# Mutating a minibinder against ribosome-binding factor A

The target was ribosome-binding factor A from an unclassified member of the Parcubacteria group.

Target sequence: MDEQKRGRIESTIQKELGIIIERDLDVDPNLLITITRVEFSPDNRQANIRTSVFPEQEQEKTLALLNTSAKSFIRPLQKRIRMGYIPHLIFIYDPGIVHNARVQELIEKNKESR

Starting binder sequence: MTPKEELQAREVVYHIRINLALMRDDNSPAAKEARRKKKEKAIRFFEKYGAEDIIQVIKSIPD

Folding the sequences together gives this model.
């Protein structure tokens, strides 16, 4: 599978999972769950679904729920994606740029500037 | 909100923009409802924190 086709499929999975999660996942309405990136493993057998959870304190519980629910997303995805199979979905926490050491340094500078 | 939380919130809004953009050409009822729910939920979330400038950014995202 060439890189352009891979990228289109990854974007389609990102879109369709976003729709499915908003429609079907029964979570606390005070959580913001956003898929930030979909990346296939090198052998295309697995899709790593990078997921932002806000507030951050809820990330562990929310990711556990998403991974437990992953099988339920397969049939809706299959209806929209014309691959022979949907790769295994693994939801991974995306801590965001805020946990980057350089970004942390900028946060501390902004605090001092207030 | 703390400065860390404020940066997290702006990054969240950035990713909301991207997710809504991915759905934008999909006129199915499911995609339209998902866009509406995502915006509404994000606005309600940040209203609880009084984050008015972040709320305005979310409201500015094209439907």
């Amino acid at each position: 599978m060439d890189e352009q086709k891979r990228g289109r499929i990854e974007s389609t999975i990102q879109k369709e999972l976003g729709i499915i999660i908003e429609r079907d996942l029964d979570v606390d309405p005070n959580l913001l769950i956003t898929i930030t990136r979909v990346e296939f493993s090198p052998d295309n057998r697995q899709a790593n679904i990078r997921t932002s959870v806000f507030p951050e304190q809820e990330q562990e519980k929310t990711l556990a729920l998403l991974n437990t629910s992953a099988k339920s997303f397969i049939r809706p995805l299959q209806k929209r994606i014309r691959m022979g199979y949907i790769p295994h979905l693994i939801f991974i926490y995306d801590p965001g740029i805020v946990h980057n050491a350089r970004v942390q340094e900028l946060i501390e500078k902004n605090k001092e500037s207030r | 909100m703390t400065p860390k939380e404020e940066l997290q919130a702006r990054e969240v809004v950035y990713h909301i923009r991207i997710n809504l953009a991915l759905m934008r050409d999909d006129n199915s009822p499911a995609a339209k409802e998902a866009r509406r729910k995502k915006k509404e939920k994000a606005i309600r979330f940040f209203e609880k924190y009084g984050a008015e400038d972040i709320i305005q950014v979310i409201k500015s995202i094209p439907d």

All structures and binding effects described here were predicted by computation, not measured.

## The target's F54 patch and N30 loop

Step 1 made the mutation E11I in the binder's first helix, where the glutamate had rested against target G96 and I97 and hydrogen-bonded to the I97 backbone. The design ranked far better and became the parent. I11 packed against target F54, I97 and V98, and the pose shifted. Binder L7 reached target A101 and R102, and binder Y14 reached target I97, while binder K4, Q8 and A9 gave up some contacts. This largely nonpolar patch probably suited a hydrophobic side chain better than a carboxylate, which is costly to take out of water.

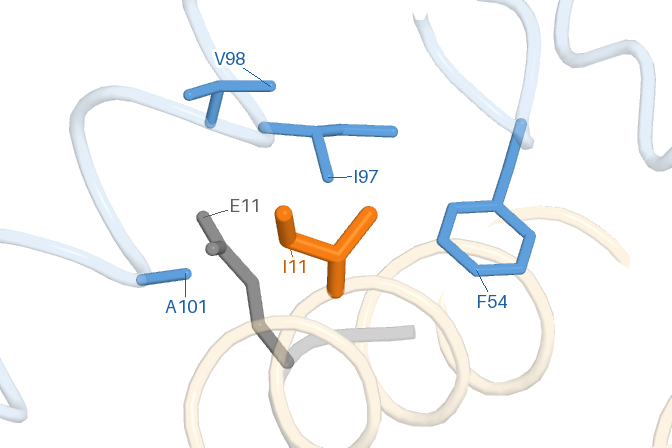
E11I beside target F54, I97, V98 and A101, with the old binder laid onto the new pose, the old side chain gray, the new one orange and target residues blue. Only one of the repeated predictions is pictured each time, with dashes for its possible hydrogen bonds; the text counts only contacts that most of the models share.

Step 2 introduced K41I in the second helix. The lysine had formed a salt bridge with target E22, lain along P29 through L32 and hydrogen-bonded to the L31 backbone. This variant ranked better and was carried forward, so the parent now held E11I/K41I. Isoleucine kept the packing against target P29, N30 and L32 without either polar bond, suggesting that nonpolar contact mattered more here than charge pairing.

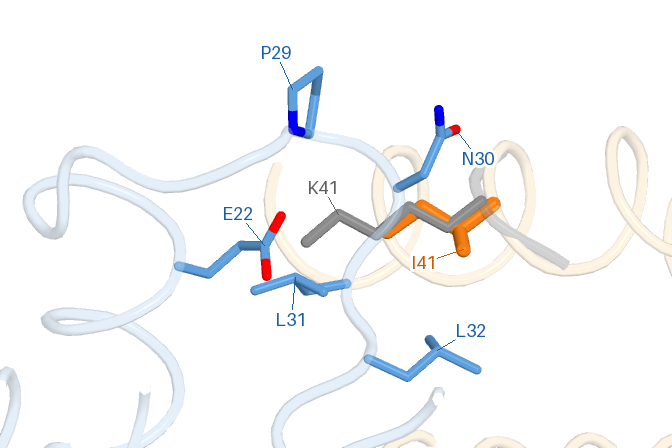
K41I with target E22 and the stretch from P29 to L32.

## The binder's second helix and the target's I19

Step 3, E47K, reversed the charge of a second-helix residue that had no lasting contact with the target. The ranking hardly moved, and the parent was kept. Lysine found no stable partner either, which probably explains the indifference.

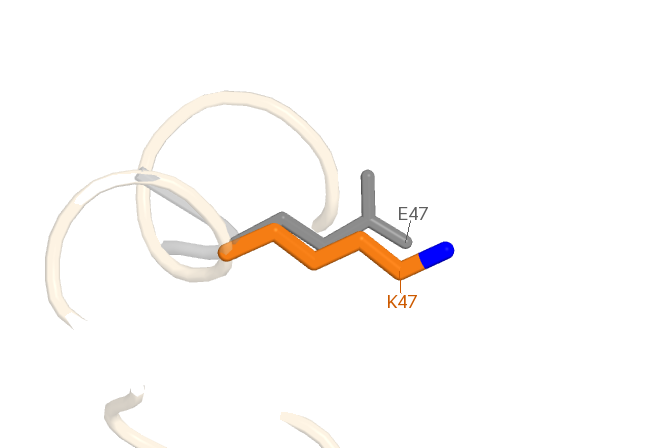
E47K, with no target residue near enough to be drawn.

In step 4, A31L enlarged a second-helix alanine that only grazed target I19. The result ranked far worse and was discarded. Leucine did pack against I19, but binder M23 lost its contact with that residue, binder A34 lost target E22, and binder D26 no longer lay near the like-charged target E16. The added bulk may have pushed neighboring residues out of place.

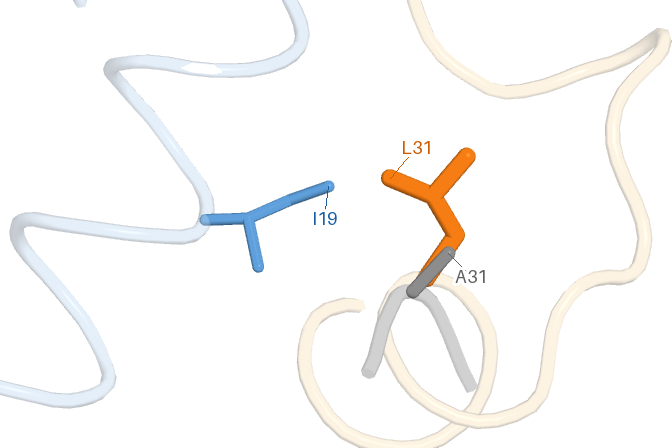
A31L next to target I19.

Step 5 tested M23K in the first helix, where methionine leaned on target I19. It ranked far worse than the parent. Lysine still reached I19, so the contacts alone did not explain the drop. One plausible cause was the cost of holding a positive charge against a nonpolar side chain.

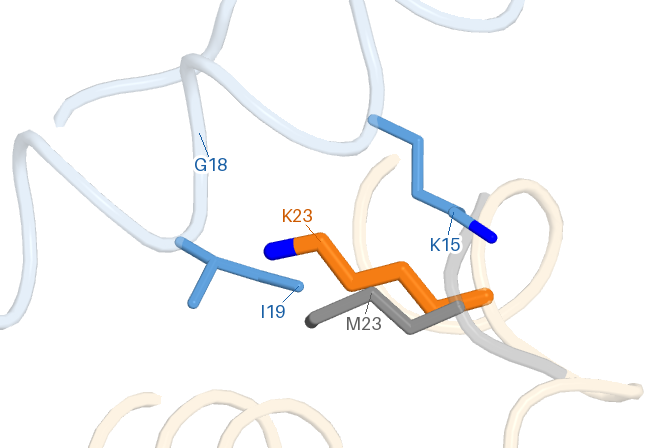
M23K with target K15, G18 and I19.

## Around the target's L32 and F54

Step 6 applied I41M to the isoleucine lying against target P29, N30 and L32. The design ranked about the same, and I41 stayed. Methionine touched target N30, L32 and F54, and binder I16 gained a contact with L32. The site apparently accepted hydrophobic side chains of either shape.

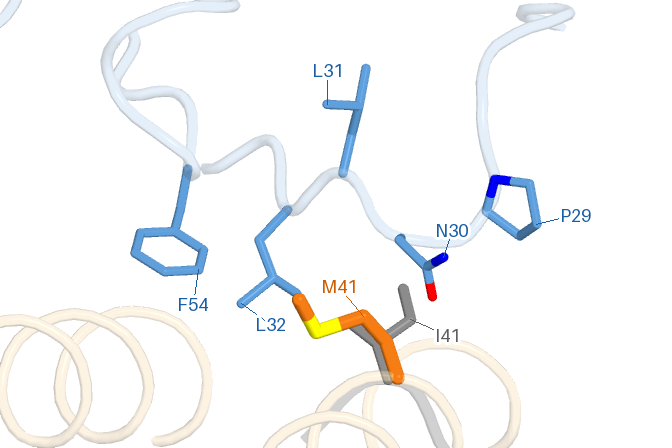
I41M among target P29, N30, L31, L32 and F54.

Step 7, Q8F, replaced a first-helix glutamine that sat against target F54. This mutation ranked worse and was dropped. Phenylalanine also met F54 and gained no new partner, leaving no clear explanation in the contacts. An aromatic neighbor was evidently not enough to favor another ring.

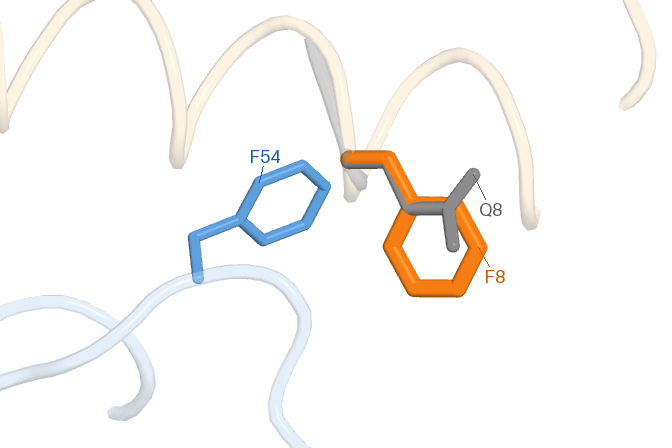
Q8F beside target F54.

In step 8, F45Q changed a second-helix phenylalanine that also rested on target F54. The variant ranked far worse. Glutamine still touched F54 and added a hydrogen bond to the target's N30 backbone, while binder M23 picked up target K15. These additions probably could not replace the fit of the broad, flat ring against F54.

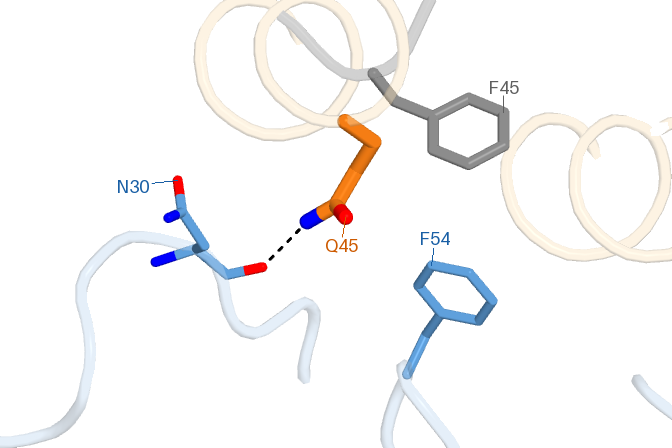
F45Q with target N30 and F54.

## The target's E22, T34 and I97 region

Step 9 made K38I in the second helix. The lysine had packed against target E22, formed a salt bridge with it and hydrogen-bonded to the target's I33 backbone. The ranking was essentially unchanged, and the parent stood. Isoleucine retained only the packing, and binder K37 lost contact with E22. The polar bonds seemingly offered little net benefit, as often happens when water competes for the same groups.

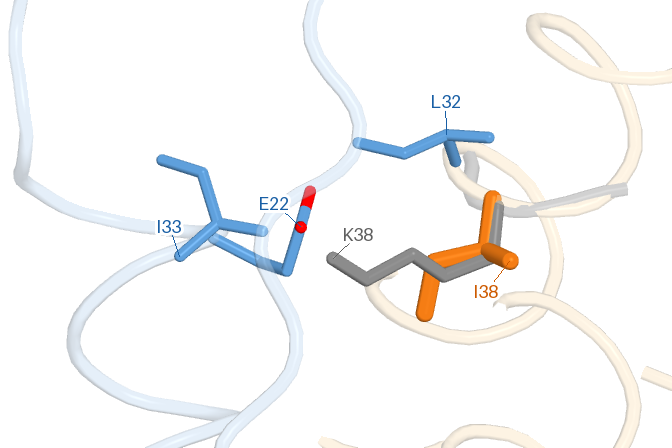
K38I with target E22, L32 and I33.

Step 10, Y14M, altered a first-helix tyrosine lying across target I97, N100 and A101. It ranked level with the parent and was not adopted. Methionine kept I97 and N100, suggesting that neither the ring nor the A101 contact was essential.

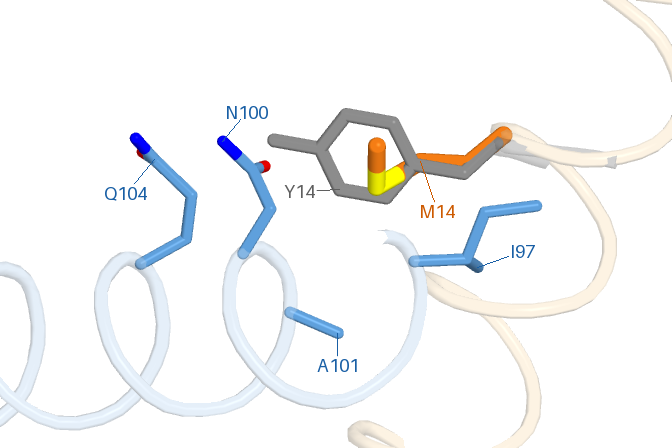
Y14M facing target I97, N100, A101 and Q104.

Step 11 introduced I11M where the parent's isoleucine touched target F54 and V98. The two designs ranked alike, so I11 remained. Methionine held both contacts and extended to target E56 and I97, but its longer reach apparently added little once the patch had a nonpolar partner.

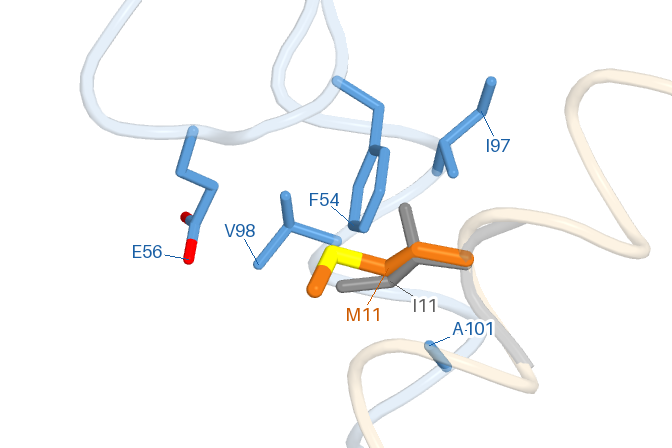
I11M with target F54, E56, I97, V98 and A101.

In step 12, N19S shortened a first-helix asparagine that both packed against target T34 and hydrogen-bonded to it. This made no real difference to the ranking, and N19 was retained. Serine lost the packing but preserved a hydrogen bond to T34, which may have been all the position needed.

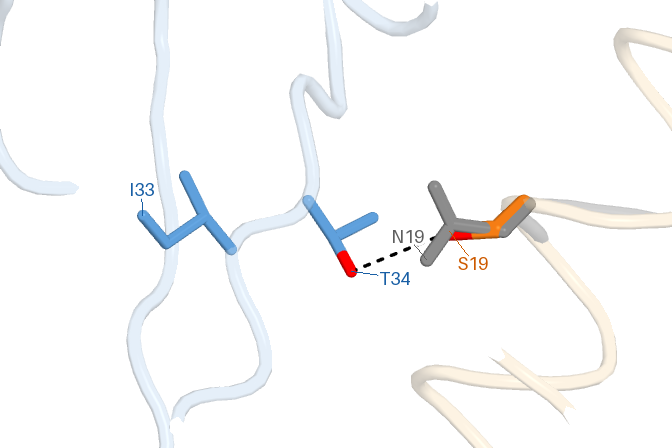
N19S beside target I33 and T34.

Step 13 tried Y14N, again replacing the tyrosine that covered target I97, N100 and A101. The design ranked about the same and did not displace the parent. Asparagine only brushed those residues, so packing from position 14 appeared to contribute little to predicted binding.

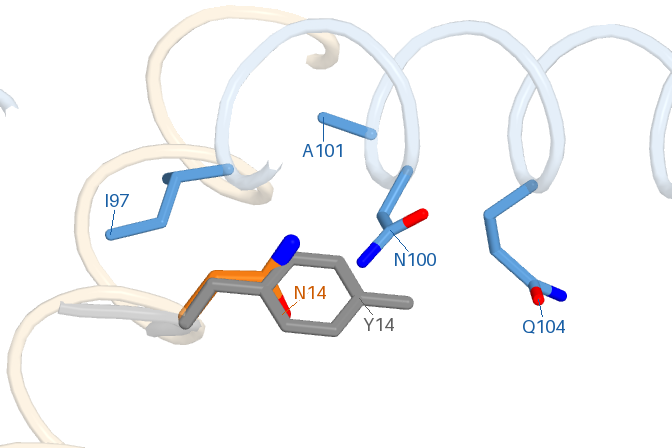
Y14N facing target I97, N100, A101 and Q104.

Step 14, I11V, trimmed the isoleucine set against target F54 and V98. It ranked neither better nor worse, leaving the parent in place. Valine contacted target F54, I97 and V98. With isoleucine, methionine and valine performing alike, hydrophobic character seemed more important here than exact size.

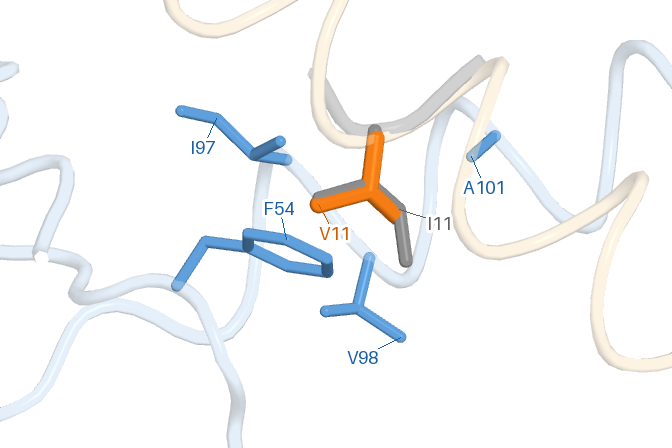
I11V with target F54, I97, V98 and A101.

## From the target's N30 to its strands

Step 15 made R44H in the second helix, where arginine hydrogen-bonded to target N30. The ranking held steady, and R44 was kept. Histidine scarcely reached N30, implying that the hydrogen bond was dispensable.

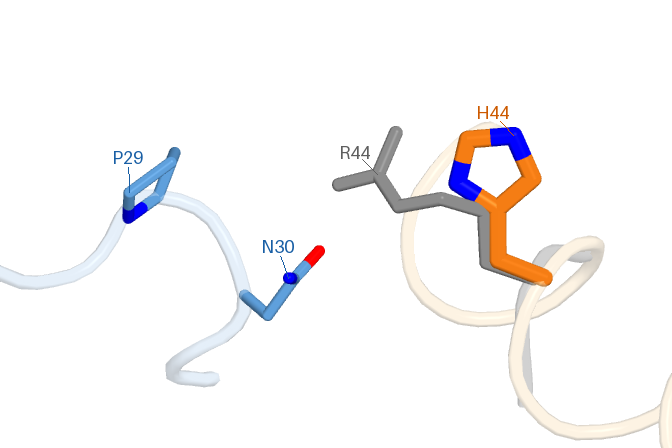
R44H near target P29 and N30.

Step 16 tested F45M at the phenylalanine that lay against target F54. The mutant ranked far worse, although methionine touched both L32 and F54 on the target. Since a polar and a nonpolar replacement had both fared badly, the position probably depended on the ring's rigid shape or aromatic character.

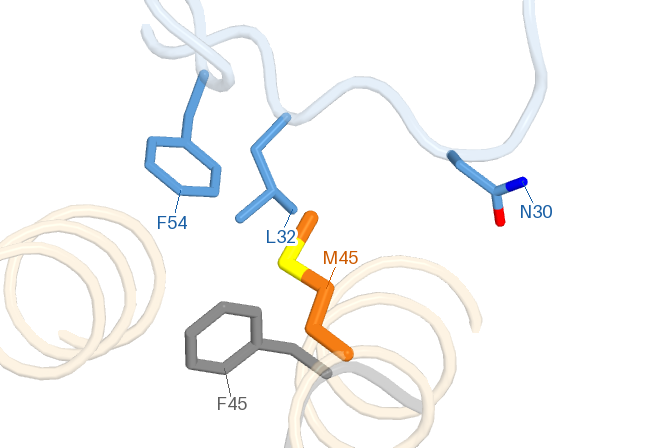
F45M with target N30, L32 and F54.

Step 17, H15T, replaced a first-helix histidine that contacted target L32, T34, S52, V53, F54 and I97 and hydrogen-bonded to T34. The design ranked far worse and was rejected. The binder could not be placed on the target with confidence, so no new contacts could be assigned. Threonine was probably too short to span the surface that the histidine ring had covered.

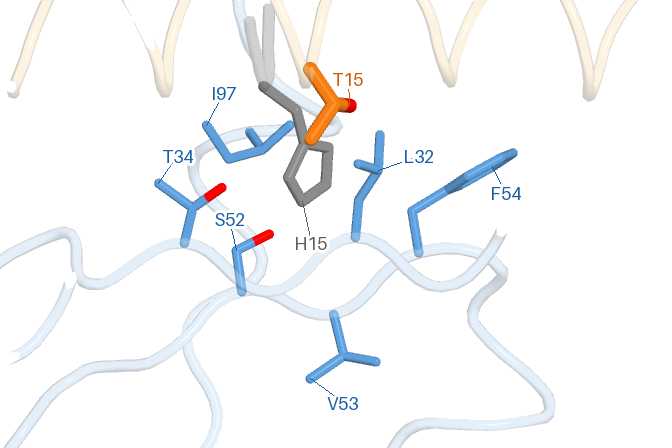
H15T with target L32, T34, S52, V53, F54 and I97.

## The interface as a whole

The best design was E11I/K41I, which ranked far better than the starting binder and had a confidently predicted interface.

Final binder sequence: MTPKEELQARIVVYHIRINLALMRDDNSPAAKEARRKKKEIAIRFFEKYGAEDIIQVIKSIPD

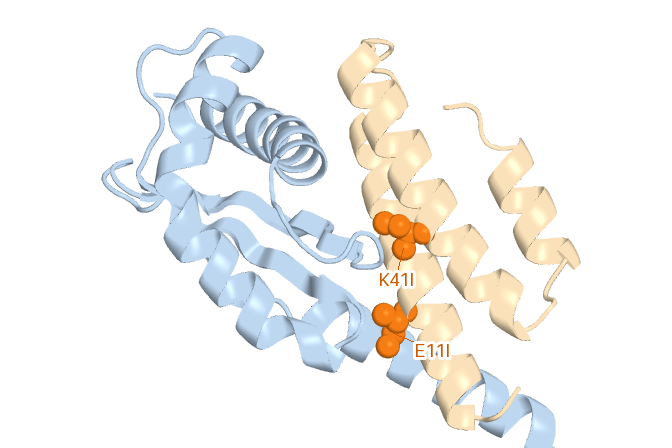
The final complex, with the target pale blue, the binder pale orange and the side chains changed by E11I/K41I as orange spheres.

The predictions favored a binder that covered the target's nonpolar surface around L32, F54, I97 and V98. Binder position 11 did best with a hydrophobic side chain, whether isoleucine, valine or methionine, and position 41 with isoleucine or methionine. The rings of binder H15 and F45 appeared to anchor the interface, and position 23 favored methionine over lysine against target I19. Binder positions 14, 19, 38, 44 and 47 tolerated the replacements tried without gaining from them.

The predictions argued against glutamate at binder position 11, lysine at 23 or 41, added bulk like that of Q8F or A31L, and removal of the ring at 15 or 45. Across these steps, matching a side chain's shape and polarity to its site counted for more in predicted binding than adding contacts.